The target is an EfeO-type cupredoxin-like domain-containing protein from a Deltaproteobacteria bacterium. The site is made mostly of loops, with a few strand residues, and sets prolines and a leucine among polar side chains, including histidines and a lysine. The binder is a nanobody, and numbering runs sequentially along each chain shown.

Target sequence: MRFAARSLWLASPALASLLFACAIGGQPEHSRTQGFTDERSAVQVVSAKIGAKNVFVPSTIVLTAGTGRVLSVFNDTDTPHGFKIPALGVETVLQPGQETKIELPPLEGGHIYEINCHLHPAHRHATLVVLDAK

Starting nanobody: EVQLVESGGGLVQAGGSLRLSCAASGSDVSINDTGWYRQAPGKQRVVVASIFSVGIIDYSNSVKGRFTISRDNAKNTVYLQMNSLKPEDTAVYYCWLLDDDDEDYWGQGTQVTVSS

The predicted pose of the binder on its target:
């Protein structure tokens, strides 16, 4: 089925104009960067299917130590996916076509954490790297 | 080759119940992710319920408490019990399987029509 296909149509590029999603309420989906409601402190991650593989993009996320970090994860597929960071106690289900905002616990520097999908064992992992604040 | 065959759809009055079945062949429902999607006229196909290989079950908010997904591994079959049906549940329901290589497979669909 093609939807799982990439692209259902989403992402024409950057339609800058499109900070769209940001657009009003309630809608929608569209290009890769669209579908996020912008929060300046949030780091954006997409769960997507590229080729035949489920991945998180970017696959490496770098943060500095501290509190108040938020990840904004958009599931750009038509299938639920897991988002889990075992060492940080983070676990949630990403619903298709929706943005999920995840508040991280306080982060200590000098750590590398695995991000995985607890629903699909074959889903490719991502990595969260936390650097010292100084 | 993986094949999924749905059955159990039909016409039912609001408040009624239906049970959908999806018989799988060529792949084992016990070790893959399975689920039900639906597509209402003019709408995109959306997930309704999933049962993942790891044993976790997920429902969309619109059906929680009314629908129950289950599987019978000996019969290689996935079920969707639909209770308290509403007109907005009217759709073609598709069985879905995701294998360990992330390949999607879909059934042909079975129509569910809920009259008010």
């Amino acid at each position: 089925m093609r939807f799982a296909a990439r692209s259902l149509w989403l992402a024409s590029p950057a339609l800058a104009s499109l900070l769209f999603a940001c657009a009003i309420g309630g809608q929608p989906e569209h290009s890769r960067t669209q579908g996020f409601t912008d929060e300046r402190s949030a780091v954006q991650v997409v769960s997507a299917k590229i080729g035949a593989k489920n991945v998180f993009v970017p696959s490496t996320i770098v943060l500095t130590a501290g509190t108040g970090r938020v990840l904004s994860v958009f599931n750009d597929t038509d299938t639920p996916h897991g988002f889990k960071i075992p060492a940080l106690g983070v676990e949630t289900v990403l619903q298709p076509g929706q943005e999920t905002k995840i508040e991280l616990p306080p982060l200590e520097g000098g750590h590398i954490y695995e991000i995985n999908c607890h629903l699909h064992p074959a889903h490719r992992h991502a990595t969260l790297v936390v650097l010292d604040a100084k | 080759e993986v094949q999924l065959v749905e059955s159990g759809g039909g016409l039912v009055q609001a408040g009624g119940s239906l049970r959908l079945s999806c018989a799988a062949s060529g792949s084992d429902v016990s070790i893959n992710d399975t689920g039900w999607y639906r597509q209402a006229p003019g709408k995109q196909r959306v997930v309704v319920a999933s049962i993942f290989s790891v044993g976790i079950i997920d429902y969309s908010n619109s059906v929680k408490g009314r629908f129950t997904i289950s599987r019978d591994n000996a019969k290689n079959t996935v079920y969707l019990q639909m209770n308290s049906l509403k007109p907005e549940d009217t759709a073609v329901y598709y069985c879905w399987l995701l294998d360990d290589d992330d390949e999607d497979y879909w059934g042909q669909g079975t129509q569910v029509t809920v009259s008010s």

All structures and outcomes here are computed predictions, with no laboratory measurement behind them.

At the start, the binder's CDR2 covers the more hydrophobic part of the site, while its framework rests V47 on target P80 and P96. In CDR1, binder D33 hydrogen-bonds to target H120, and CDR3 reaches target K49, N54 and T79.

Round 1 makes the swaps F52I+D104R, in CDR2 and CDR3, and predicted binding is reduced. Binder F52 had lain against target P80, L119 and H120, and binder D104 had formed a salt bridge with target K49. The variant has no reliable placement. Losing the ring or setting arginine near a lysine could each be costly, but the pair does not separate them. The starting design remains the running best.

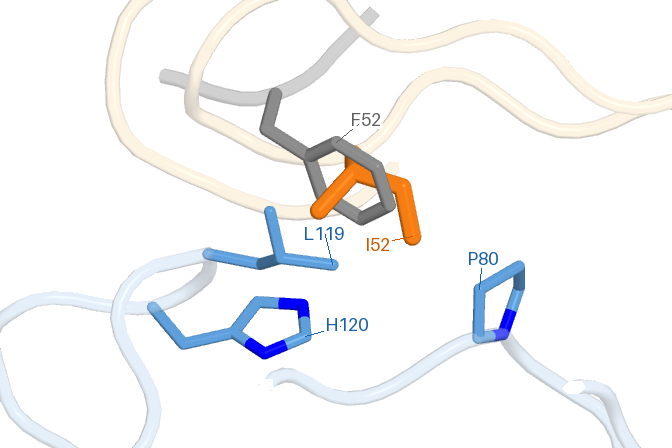
F52I beside target P80, L119 and H120, with the old side chain gray, the new one orange and target residues blue. The close-ups each come from a single predicted structure, whose polar contacts are dashed; the text follows the consensus of the predictions, so the two can differ.

Round 2 tries D102Y+D104N, both in CDR3, and the modelled interaction gets much stronger. Binder Y102 keeps the backbone hydrogen bond to target K49 and trades hydrogen bonding with N54 for packing against K49, N54 and H120. Binder N104 gives up the salt bridge and only grazes target D78 and T79. The pose shifts, bringing binder V54, D58 and W96 onto target L119, V93 and P80 respectively, while binder D33 and Y37 lose some contact. The new packing plausibly outweighs the lost polar bonds. This design becomes the running best.

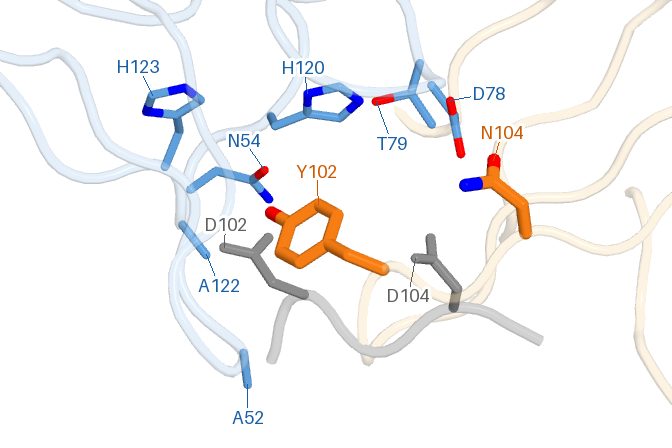
D102Y+D104N with target N54, D78, T79 and H120.

In round 3, D33V+Y102E greatly reduces predicted binding. Valine in CDR1 cannot make the aspartate's hydrogen bond to target H120, and glutamate removes the ring that leaned on the same histidine. A weakened hold on H120 is a reasonable inference, though no dependable pose is available to check it.

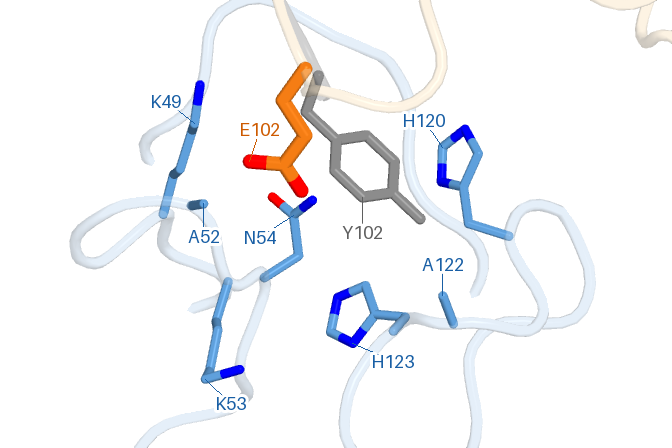
Y102E laid onto the earlier design's pose, near target K49, N54 and H120.

Round 4 pairs T34V+Y102E, and predicted binding is essentially unchanged. Binder position 34, in CDR1, has no lasting contact with the target as either residue. Binder E102 loses the tyrosine's packing, but keeps the backbone bond to target K49 and adds a hydrogen bond to N54. The swaps are not carried forward.

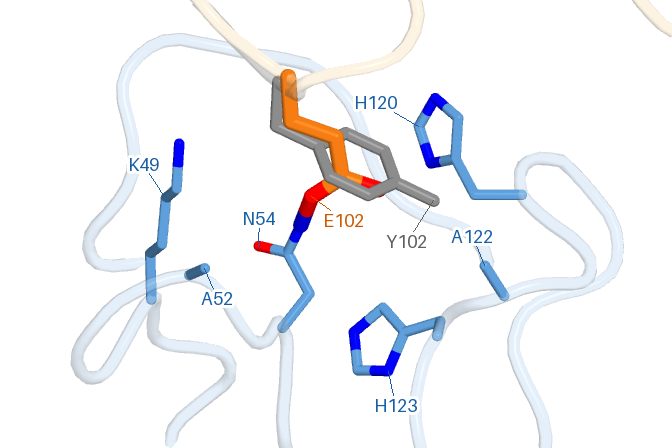
Y102E with target K49, N54 and H120.

With D58R+Y102R in round 5, the modelled interaction gets much weaker. Binder D58, in CDR2, had touched target V93 and hydrogen-bonded to Q95, and the variant cannot be placed with confidence. A long cation may fit poorly there, and arginine at binder 102 may be repelled by target K49, so either swap could be responsible.

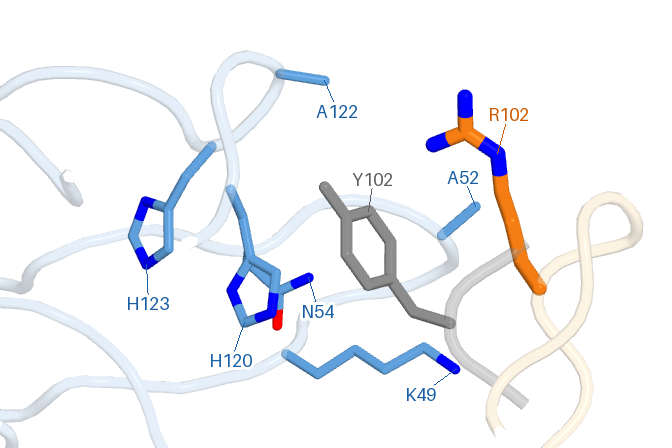
Y102R laid onto the earlier design's pose, near target K49, N54 and H120.

Round 6 brings D28T+Y102D, which reduces predicted binding. Binder position 28, in CDR1, makes no consistent contact before or after. Binder D102 retains only the backbone bond to target K49. Elsewhere, binder L98 leaves target T79, and binder E103 loses a salt bridge to target K49.

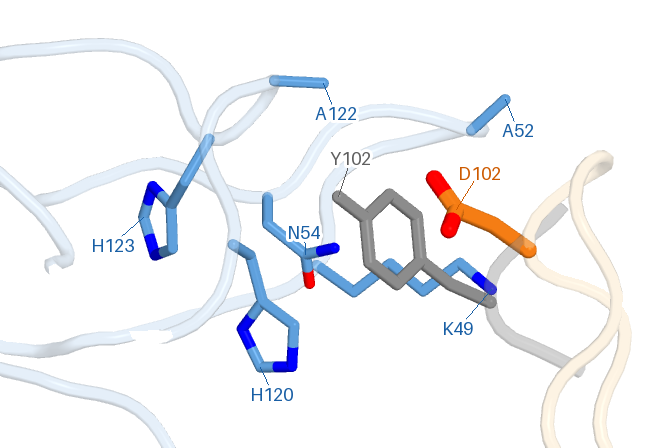
Y102D with target K49, N54 and H120.

Round 7 takes Y102D alone, and predicted binding is again reduced. The aspartate hydrogen-bonds to target N54 but lacks the tyrosine's packing. Binder E103 again loses its salt bridge, and binder W96 parts from target P80. This reversal suggests that the tyrosine supplies at least part of the gain in round 2.

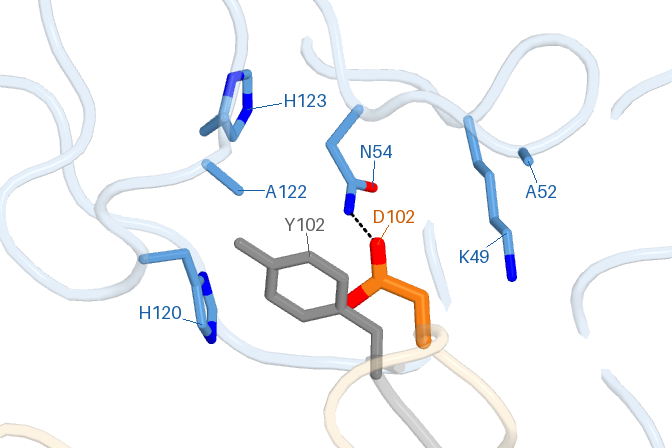
Y102D among target K49, A52, N54 and H120.

In round 8, Y102E by itself makes the modelled interaction weaker. The glutamate hydrogen-bonds to target N54, but the ring's packing is gone, as are the backbone bond and binder E103's salt bridge to target K49. The same swap is neutral alongside T34V, where the backbone bond survives, although the contacts do not reveal how position 34 might matter. The round 2 design is still the running best.

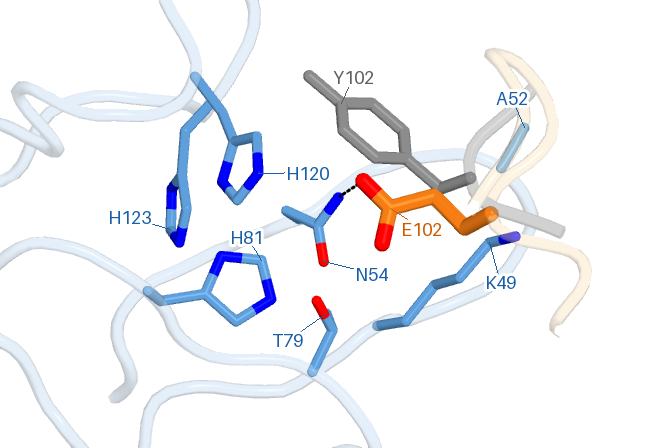
Y102E with target K49, N54, T79 and H120.

Round 9 introduces L98Y in CDR3, and predicted binding is improved. The leucine had touched only target T79. Tyrosine keeps that contact, extends onto target H120 and hydrogen-bonds to N54, while binder Y102 stops packing against target K49. A ring tipped with a hydroxyl appears well suited to a surface that offers a histidine beside an amide. The running best now includes Y98.

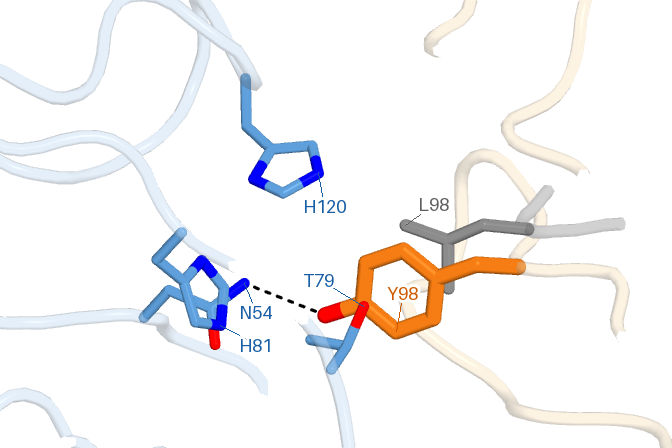
L98Y with target N54, T79, H81 and H120.

Round 10 makes Y98S+Y102Q, and the modelled interaction gets weaker. Binder S98 has no stable contact, and binder Q102 holds only the backbone bond to target K49. Neither position now engages target N54 or H120, which probably accounts for the decline.

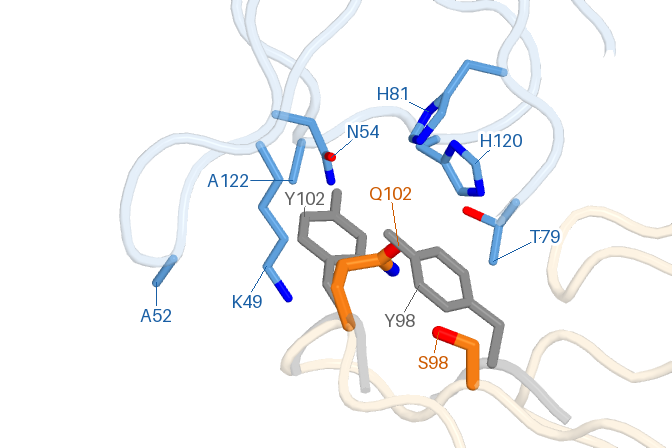
Y98S+Y102Q with target K49, N54, T79 and H120.

In round 11, S53R+Y102E improves predicted binding. In CDR2, binder S53 had no regular contact, and the arginine only brushes target L119 and H120. Binder E102 keeps the backbone bond to target K49 and exchanges packing on N54 and H120 for a hydrogen bond to N54. With binder Y98 now covering the histidine, a ring at 102 may be dispensable, but neither swap can be credited separately. Both enter the running best.

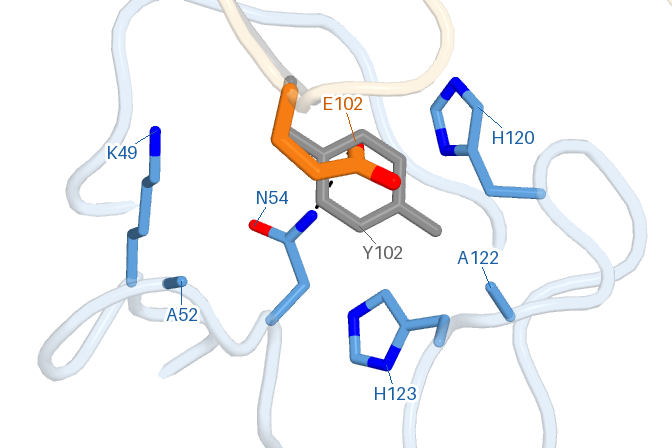
Y102E beside target K49, A52, N54 and H120.

Round 12 tests F52L, and predicted binding is sharply reduced. Leucine still meets target P80 and L119, but its neighbours rearrange. Binder V47 loses target P80, and binder V54 loses target L119 and P121. New contacts from binder R53 to target L119 and from binder I56 to target V93 do not compensate. The flat phenyl ring may set the fit of this whole hydrophobic patch.

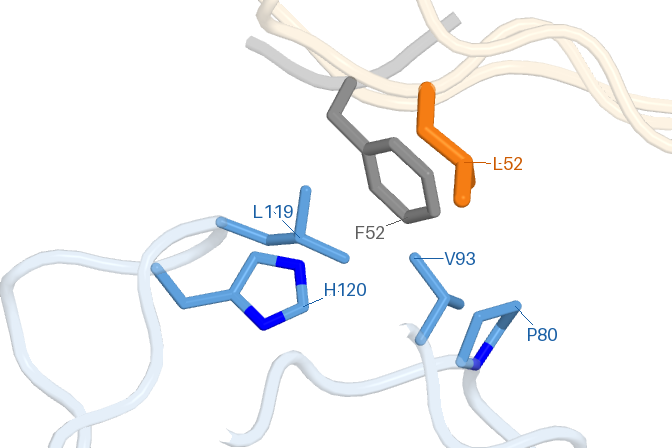
F52L with target P80, V93, L119 and H120.

With F52V in round 13, the modelled interaction gets far weaker. No trustworthy pose emerges. Valine is probably too short to span target P80 and L119 as phenylalanine does, and together with the leucine result this suggests that hydrophobicity alone is not enough here.

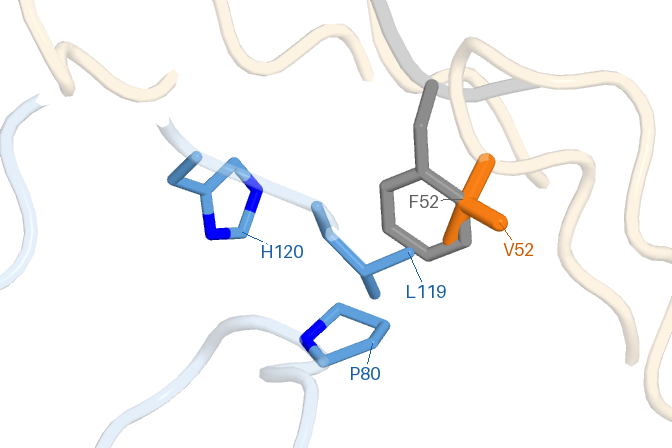
F52V with target P80, L119 and H120.

Round 14 combines E102M+N104L, and predicted binding is greatly reduced. Binder M102 keeps the backbone bond and lies against target K49, A52 and K53, but lacks the hydrogen bond to N54. Binder N104, which in the running best hydrogen-bonds to target T79, becomes a leucine that merely rests on it. The pose shifts, and binder W96 loses target T79. Nonpolar contact seems a poor substitute for these hydrogen bonds, though each swap's share is unknown.

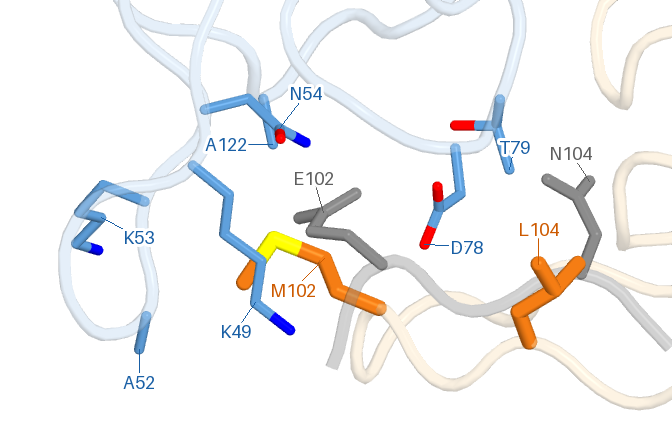
E102M+N104L with target K49, A52, K53, N54 and T79.

Round 15 tries F52Y+D58N, and the modelled interaction gets much weaker. Binder Y52 still covers target P80 and L119, whereas binder N58 only skims target V93 and Q95, losing the aspartate's packing and hydrogen bond. The visible loss is at position 58, but a hydroxyl added to the hydrophobic patch could also carry a cost.

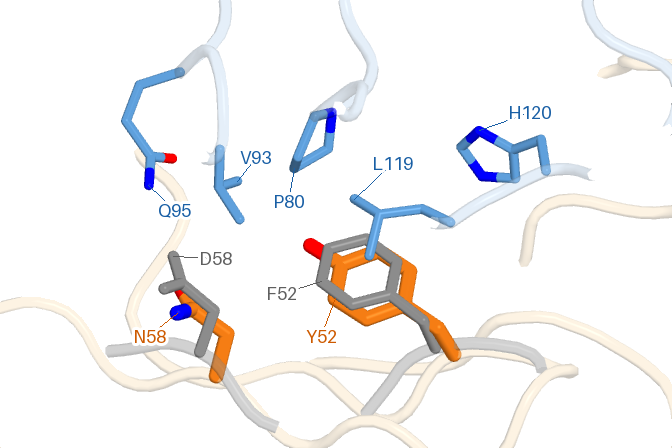
F52Y+D58N with target P80, V93, Q95 and L119.

In round 16, Y98L reduces predicted binding. Leucine keeps target T79 but reaches neither N54 nor H120, and binder N104 loses its hydrogen bond to target T79. Tyrosine is thus favored over leucine at binder 98 whether position 102 holds tyrosine or glutamate.

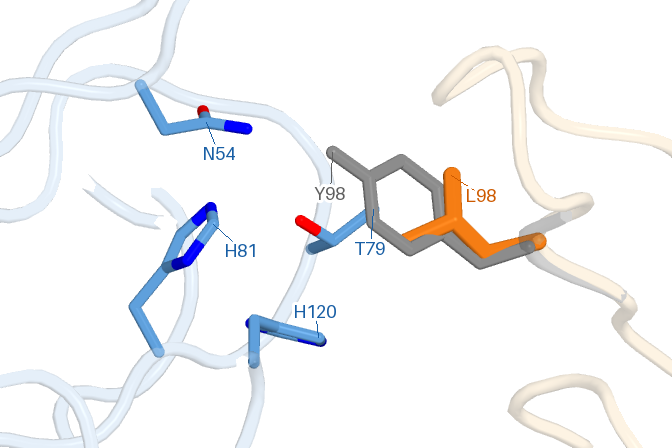
Y98L with target N54, T79, H81 and H120.

Round 17 makes Y98R+E102L, and predicted binding is severely reduced. Binder Y98 and E102 had each hydrogen-bonded to target N54, and the variant finds no convincing position. Leucine's side chain cannot make that bond, and arginine probably cannot reproduce the ring's fit against target T79 and H120.

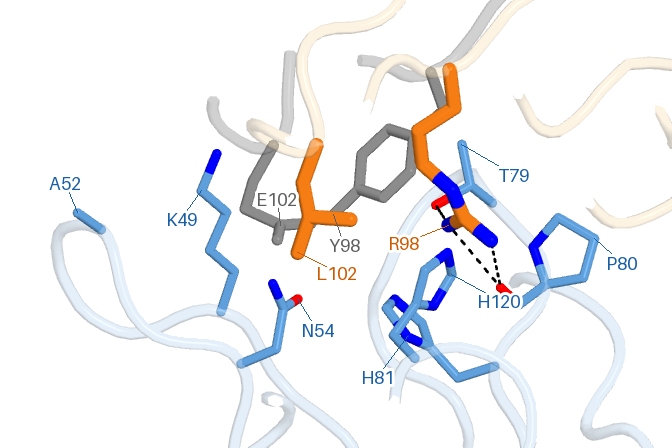
Y98R+E102L with target K49, N54, T79 and H120.

The best design overall is that of round 11, which carries S53R+L98Y+D102E+D104N relative to the start. Its predicted binding is greatly improved, and its interface is modelled with confidence.

Final nanobody: EVQLVESGGGLVQAGGSLRLSCAASGSDVSINDTGWYRQAPGKQRVVVASIFRVGIIDYSNSVKGRFTISRDNAKNTVYLQMNSLKPEDTAVYYCWLYDDDEENYWGQGTQVTVSS

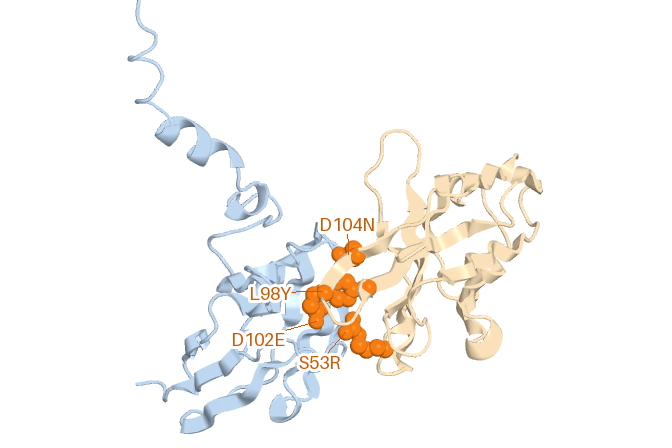
The final complex, with the target pale blue, the binder pale orange and side chains that differ from the start as orange spheres.

The predictions favor a binder with well-fitted aromatic residues at 52 and 98. Phenylalanine at binder 52 covers target P80 and L119, supported by the hydrophobic binder residues V47, V54, I56 and W96. Tyrosine at binder 98 links target T79, H120 and N54. Around these, the favored design keeps polar partners: binder D33 for target H120, Y37 for the backbone of target D78, D58 for target Q95 and N104 for target T79, although none of these is tested alone. Binder 102 bonds to target K49 through its backbone, and its preferred side chain depends on context, with tyrosine doing well beside L98, and glutamate in the company of Y98 and R53.

The predictions disfavor aliphatic replacements at binder 52 and leaving both 98 and 102 without a ring. On the less direct evidence of paired swaps, they also argue against replacing D33 or D58, putting arginine at 98, 102 or 104, and trading the hydrogen-bonding side chains at 102 and 104 for purely nonpolar ones.